A phenylalanine on a helix, with arginines nearby, marks the binding site on this target, a VWA domain-containing protein from Streptomycetaceae. The binder is a helical minibinder of 67 residues. None of its variants has been made or assayed, so every structure and binding effect here is a prediction.

Target sequence: MASAGMNLPKSRTKSRKGVLSASLIARFSGVRRDSVRVVLAIPGAHRYPLESGVVADMARRAAVLGEVMSPVAEVEAWIYTARAYRLPNLRLADAERWIADWAVLPKEPLLSRDAVPGNSLGRGAEEYGLFDAEDAAEAVKGITQSLPESEVATLVLFYFWGLHSEGTALADQFDAGAGRNVFWLFLGDLDGGSSVLDDLDALRAEAPHIRNVSLYRGWDAIEETPDHSFWRGVLNPFARWRKGYPAARR

Starting binder: DYEELKRRLQSGELDADDLSESADRLFHDIYRELNRRARESGDDSDGGERAINRFLEDLTEGIDEYA

The two are predicted to dock like this:
Amino acid sequence: MASAGMNLPKSRTKSRKGVLSASLIARFSGVRRDSVRVVLAIPGAHRYPLESGVVADMARRAAVLGEVMSPVAEVEAWIYTARAYRLPNLRLADAERWIADWAVLPKEPLLSRDAVPGNSLGRGAEEYGLFDAEDAAEAVKGITQSLPESEVATLVLFYFWGLHSEGTALADQFDAGAGRNVFWLFLGDLDGGSSVLDDLDALRAEAPHIRNVSLYRGWDAIEETPDHSFWRGVLNPFARWRKGYPAARR
Amino acid sequence: DYEELKRRLQSGELDADDLSESADRLFHDIYRELNRRARESGDDSDGGERAINRFLEDLTEGIDEYA
Repeated sequence: MASAGMNLPKSRTKSRKGVLSASLIARFSGVRRDSVRVVLAIPGAHRYPLESGVVADMARRAAVLGEVMSPVAEVEAWIYTARAYRLPNLRLADAERWIADWAVLPKEPLLSRDAVPGNSLGRGAEEYGLFDAEDAAEAVKGITQSLPESEVATLVLFYFWGLHSEGTALADQFDAGAGRNVFWLFLGDLDGGSSVLDDLDALRAEAPHIRNVSLYRGWDAIEETPDHSFWRGVLNPFARWRKGYPAARR
Repeated sequence: DYEELKRRLQSGELDADDLSESADRLFHDIYRELNRRARESGDDSDGGERAINRFLEDLTEGIDEYA
């Protein structure tokens, strides 16, 4: 009787409570309604995040944040492998349909090359390079280039699985984007990989102008993390950064 | 007046987006004070975080998760 683990959680079931708590925390942090563009990037190079429901959970939480903070109640969604690929926008009102179509794959092994999952993500697997190379620096670059210069701050929730970064490539992208009205919150387990994210304090000491990048604290306990703790973990660093923008640019 | 505002939020009679300026200020002041106490105590974050979590859970208690 493991069917409960295979059922997608209903976003409507949790969204009223989630929306209220996110709304209150946003207001307490000084983040007004209609004042933040929300972007979600999800990893496509590995099967586990899509099969386990972790990406689906992130999408639900991102959809709540979009509903609460975005002028259009939408999340701009991306999946990344060797580069970032745009997905349809995510809305809380449509979240379960969107998740079924773009954020999950069945857990069964694909034993036949002819077996294709019955959703848009699976049908696009070759186009998106699913389960192939991963390049977080190219993904950051592509997302940055797509974002307008804007008075509306952008919060990017960059969910990763086992992030790796060759040499200085990811740090170079952070440097290139340091002056943008964009805050990058990386979420995921570094799993001992070599990445600039392993030591953001060292990055900031060497490049103090890079202030718009953070790593979500407490990811190891994410499965037990109540929604309000998650909202605080996202919004506290974002709001702290935002209060210093643009004064910090000078 | 805190208990009545809380009850109305929990019942759905009051939307967080529709909080009057005074209601918003009341909740905000409580939240700020809890954060201030957590920072100043120098205690492990569990104790301070528990108080904040209790406040937020109290505000959202009993909310019907189905329309």

Each round makes one change to the best design so far, which at first is the starting binder.

## Round 1: E49Y

E49, in the binder's third helix, forms a salt bridge with target R232. With E49Y, predicted affinity is compromised. The variant cannot be placed reliably on the target, so its contacts are unknown. A neutral tyrosine probably cannot replace the attraction between opposite charges.

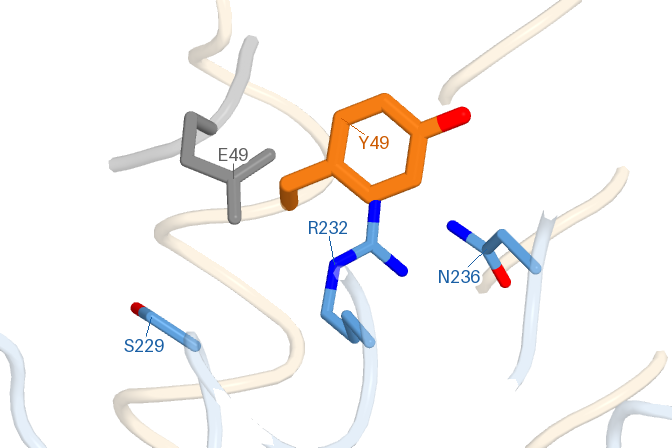
E49Y laid onto the earlier pose, with the old side chain gray, the new one orange and target S229, R232 and N236 blue. The close-ups each come from a single predicted structure, whose polar contacts are dashed; the discussion ignores those that don't recur across predictions.

## Round 2: D24E

Binder D24, in the second helix, lies against target R27 and forms a salt bridge with it. In terms of predicted binding, D24E is a step backward. No dependable arrangement of the complex emerges. Glutamate keeps the charge but adds a methylene group, which suggests that reach matters as well as charge.

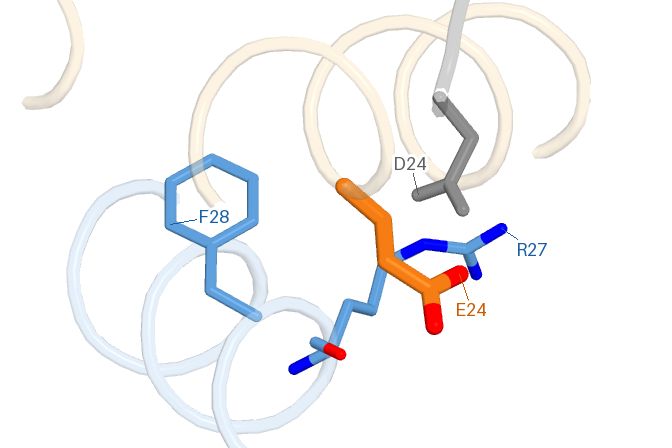
D24E laid onto the earlier pose, beside target R27 and F28.

## Round 3: L19V

L19, in a binder loop, only grazes target L24 and R27. L19V is expected to weaken the complex. The variant's position is uncertain, and such faint contacts explain little. The shorter, beta-branched valine may alter the shape of the loop.

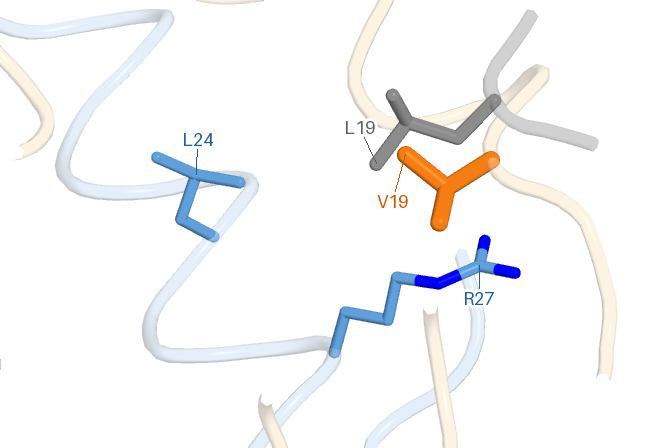
L19V with target L24 and R27.

## Round 4: L9M

L9, in the binder's first helix, rests on target L20. Modelled affinity falls with L9M. The model settles on no clear binding mode. Methionine is also hydrophobic, but its flexible, unbranched chain may fit this contact less snugly.

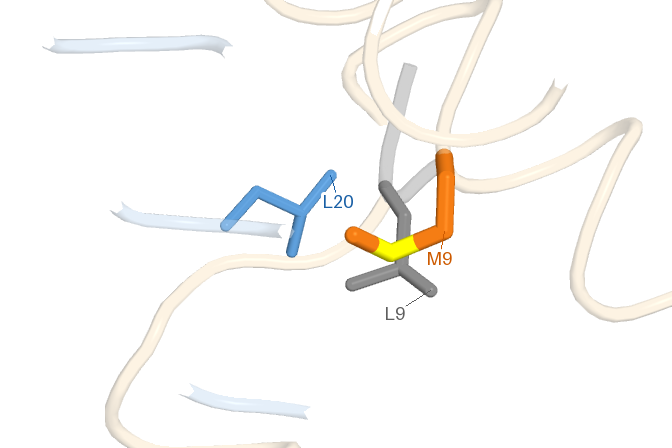
L9M laid onto the earlier pose, next to target L20.

## Round 5: E65D

E65, near the binder's C terminus, brushes target K14 and K17. For computed binding, E65D is a loss relative to the best design so far, still the starting binder. There is no trustworthy structure to explain why, although a shorter acid might lie farther from these lysines.

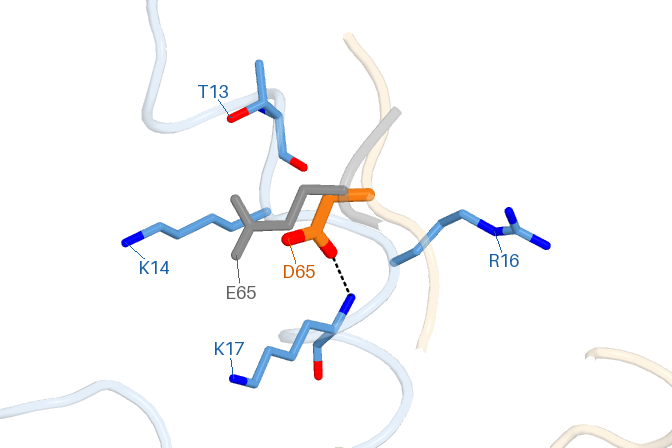
E65D with target T13, K14, R16 and K17.

## Round 6: H28W

H28, in the binder's second helix, leans on the target's phenylalanine, F28, and hydrogen bonds to its backbone. H28W is expected to strengthen the complex, and it is carried forward.

Tryptophan keeps the contact with target F28 but loses the hydrogen bond. Its broader ring probably buries enough nonpolar surface to outweigh that loss.

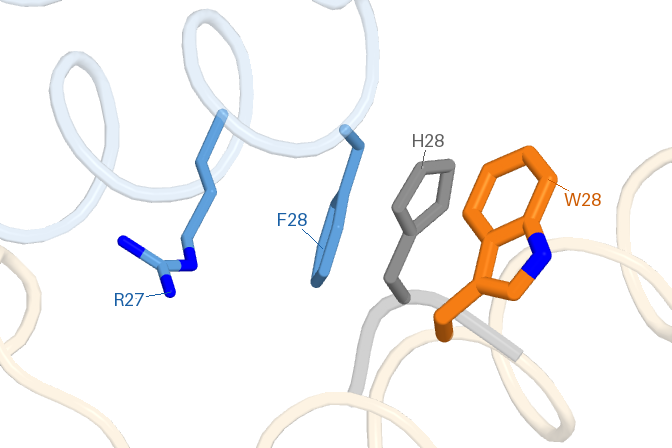
H28W with target R27 and F28.

## Round 7: E49R

E49R reverses the charge of the binder glutamate that pairs with target R232. Predicted affinity is severely compromised relative to the H28W design. The variant has no reliable placement, but repulsion between two arginines is a likely cause. Both replacements tried here remove the negative charge, and both fare worse.

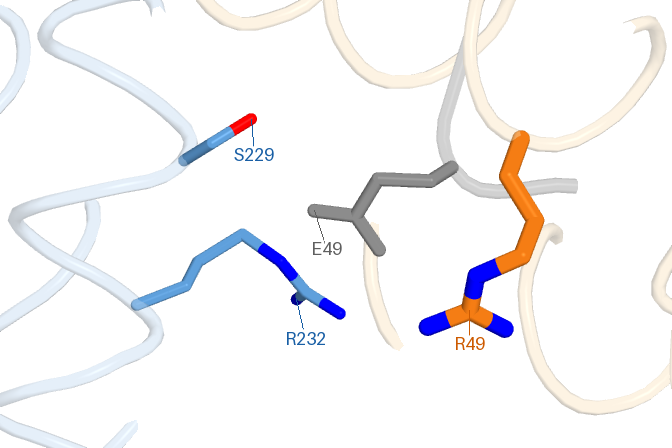
E49R laid onto the earlier pose, near target S229 and R232.

## Round 8: T60W

Binder T60, in the third helix, nestles among target K17, L20 and S21. In terms of modelled binding, T60W is a large step backward. How this variant would sit is unresolved. Tryptophan is probably too bulky for a space that three target residues already surround.

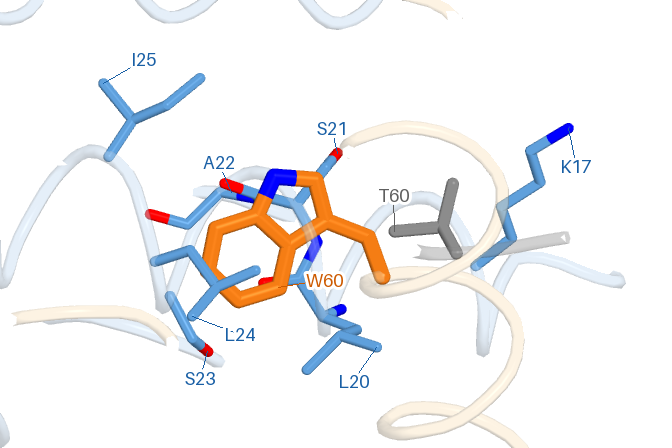
T60W laid onto the earlier pose, with target K17, L20, S21, A22, S23, L24 and I25.

## Round 9: L56H

One helical turn earlier, binder L56 presses against target I25 and H228. L56H is expected to weaken the complex greatly. No convincing bound structure results. Histidine likely brings polar nitrogens into a hydrophobic contact, where they would shed water without finding good partners.

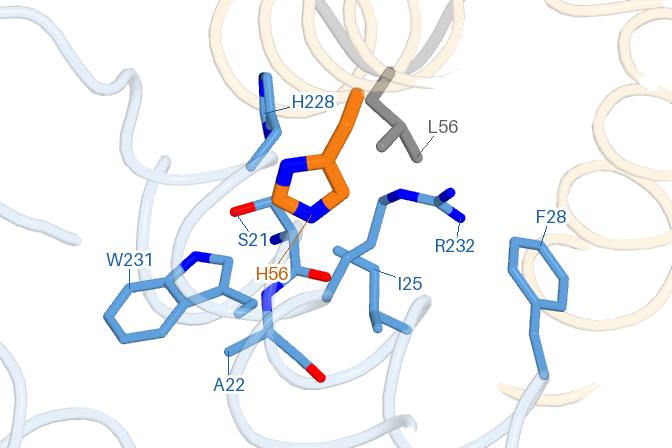
L56H laid onto the earlier pose, with target S21, A22, I25, F28, H228, W231 and R232.

## Round 10: E57N

In the best design so far, E57 of the third helix forms a salt bridge with target K17 and a hydrogen bond with target H228. Computed affinity drops with E57N. Asparagine preserves the hydrogen bond but not the salt bridge, so the missing charge is the likely cost.

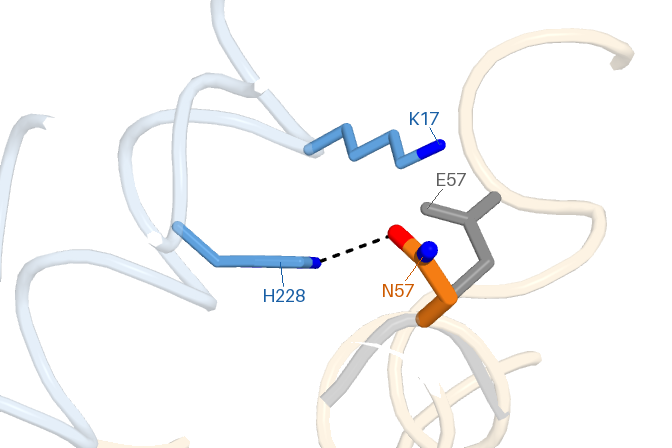
E57N with target K17 and H228.

## Round 11: F27L

Binder F27, in the second helix, lies against target F28. For predicted binding, F27L is a large improvement, and it joins H28W in the best design so far.

Leucine still meets target F28, while elsewhere binder I63 loses its contact with target L20. These contacts do not account for so large a gain. Possibly the smaller side chain fits more easily between the target's ring and the binder's own residues.

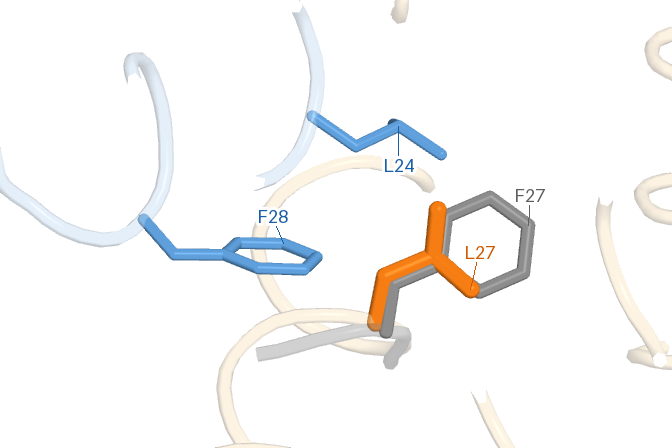
F27L with target L24 and F28.

## Round 12: I63F

I63, in the loop after the binder's third helix, now touches target R16 and K17. I63F is expected to weaken the complex. The new phenylalanine makes no consistent contact with the target, which suggests that its rigid ring cannot fit where isoleucine does.

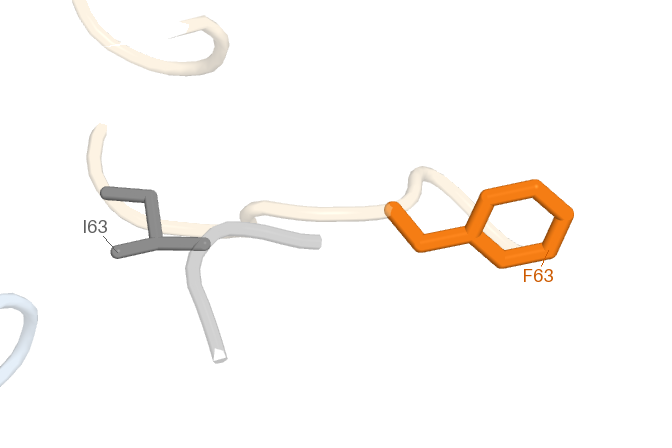
I63F with the old binder laid onto the new pose and no target residue near enough to draw.

## Round 13: I63V

I63V instead trims one carbon from the binder isoleucine that touches target R16 and K17. Predicted affinity improves, and the change is kept alongside H28W and F27L.

Valine retains both contacts. Elsewhere, the backbones of binder D17 and L19 gain hydrogen bonds to target R27, and binder E49 gains one to target S229. A smaller side chain may let the whole binder seat better, a reading that also fits the result for phenylalanine.

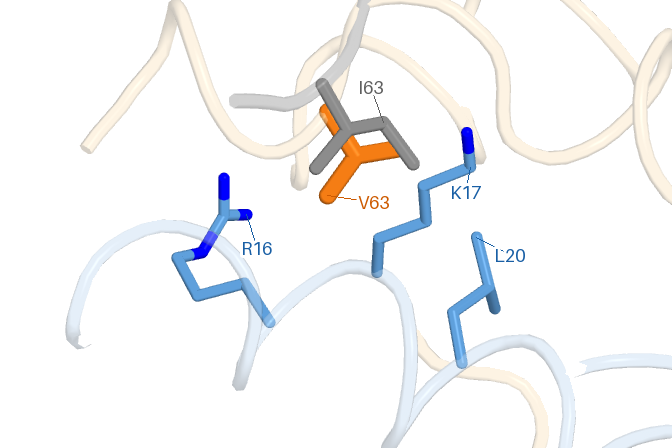
I63V with target R16, K17 and L20.

## Round 14: F55L

F55, in the binder's third helix, makes only glancing contact with target F28. In terms of computed binding, F55L is a major step backward.

Leucine has no persistent contact with the target, and the interface shifts. Binder D17 and L19 lose their backbone hydrogen bonds to target R27, and binder A16 leaves target S23. New contacts join binder N53 to target H228, binder L56 to target L24, and the backbone of binder Q10 to target R16. The phenylalanine may therefore act mainly within the binder, bracing the helices that present other residues to the target.

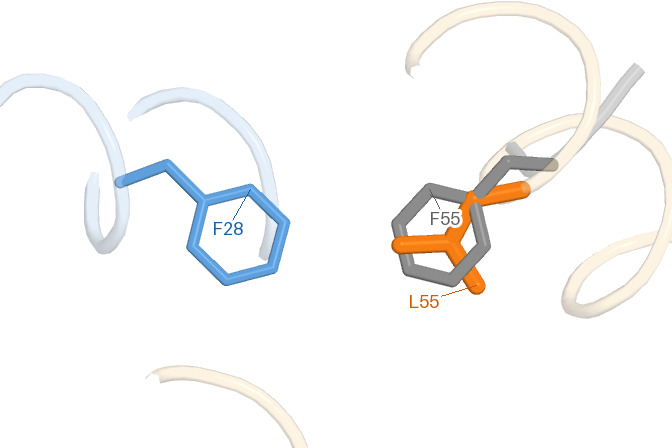
F55L with target F28.

## Round 15: N53V

Binder N53, in the third helix, hydrogen bonds to target S229. N53V is expected to leave the strength of the complex about the same, and it is not kept. Valine trades that bond for contact with target H228, while binder D17 and L19 lose their backbone bonds to target R27. The added packing may roughly offset these losses.

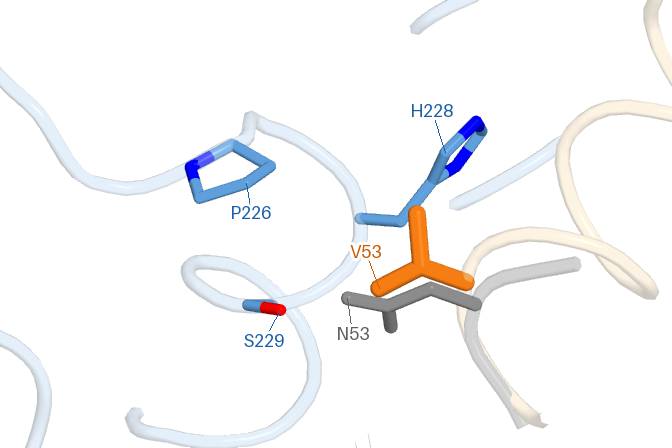
N53V with target P226, H228 and S229.

## The best design

The best design overall carries F27L, H28W and I63V, and it is predicted to bind far better than the starting binder, with a confidently modelled interface.

Final binder: DYEELKRRLQSGELDADDLSESADRLLWDIYRELNRRARESGDDSDGGERAINRFLEDLTEGVDEYA

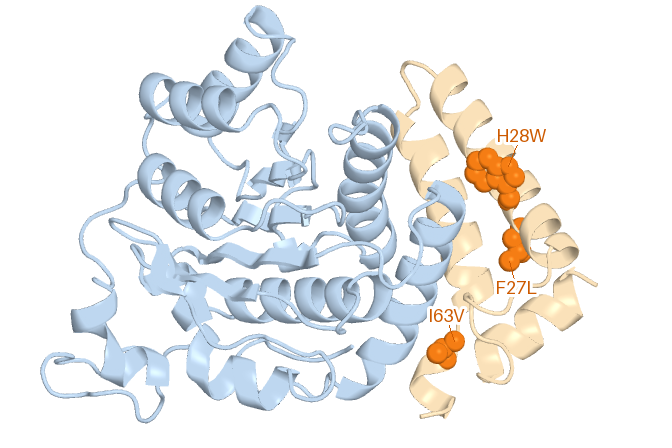
The whole final complex, with the target pale blue, the binder pale orange and the side chains changed by F27L, H28W and I63V as orange spheres.

## What the target wants

Around target F28, the predictions favor leucine at binder position 27 and tryptophan at 28, alongside Y31. The hydrophobic contact continues through binder L9, L59 and L56, which meet target L20, L24 and I25 respectively. Leucine is preferred to methionine at position 9, and strongly preferred to histidine at 56.

The target's basic residues call for acidic partners: binder D24 for target R27, binder E49 for target R232 and binder E57 for target K17. Binder D17 also pairs with target R33, though no round varies it. Near target K17, compact side chains do best, with threonine at binder position 60 and valine at 63. Position 53 accepts either asparagine or valine.

The predictions argue against large rings at binder positions 60 and 63, loss of negative charge at 49 or 57, and a different length of acid at 24 or 65. They also favor leaving binder L19 and F55 intact, since a residue can matter even when it has little direct contact with the target.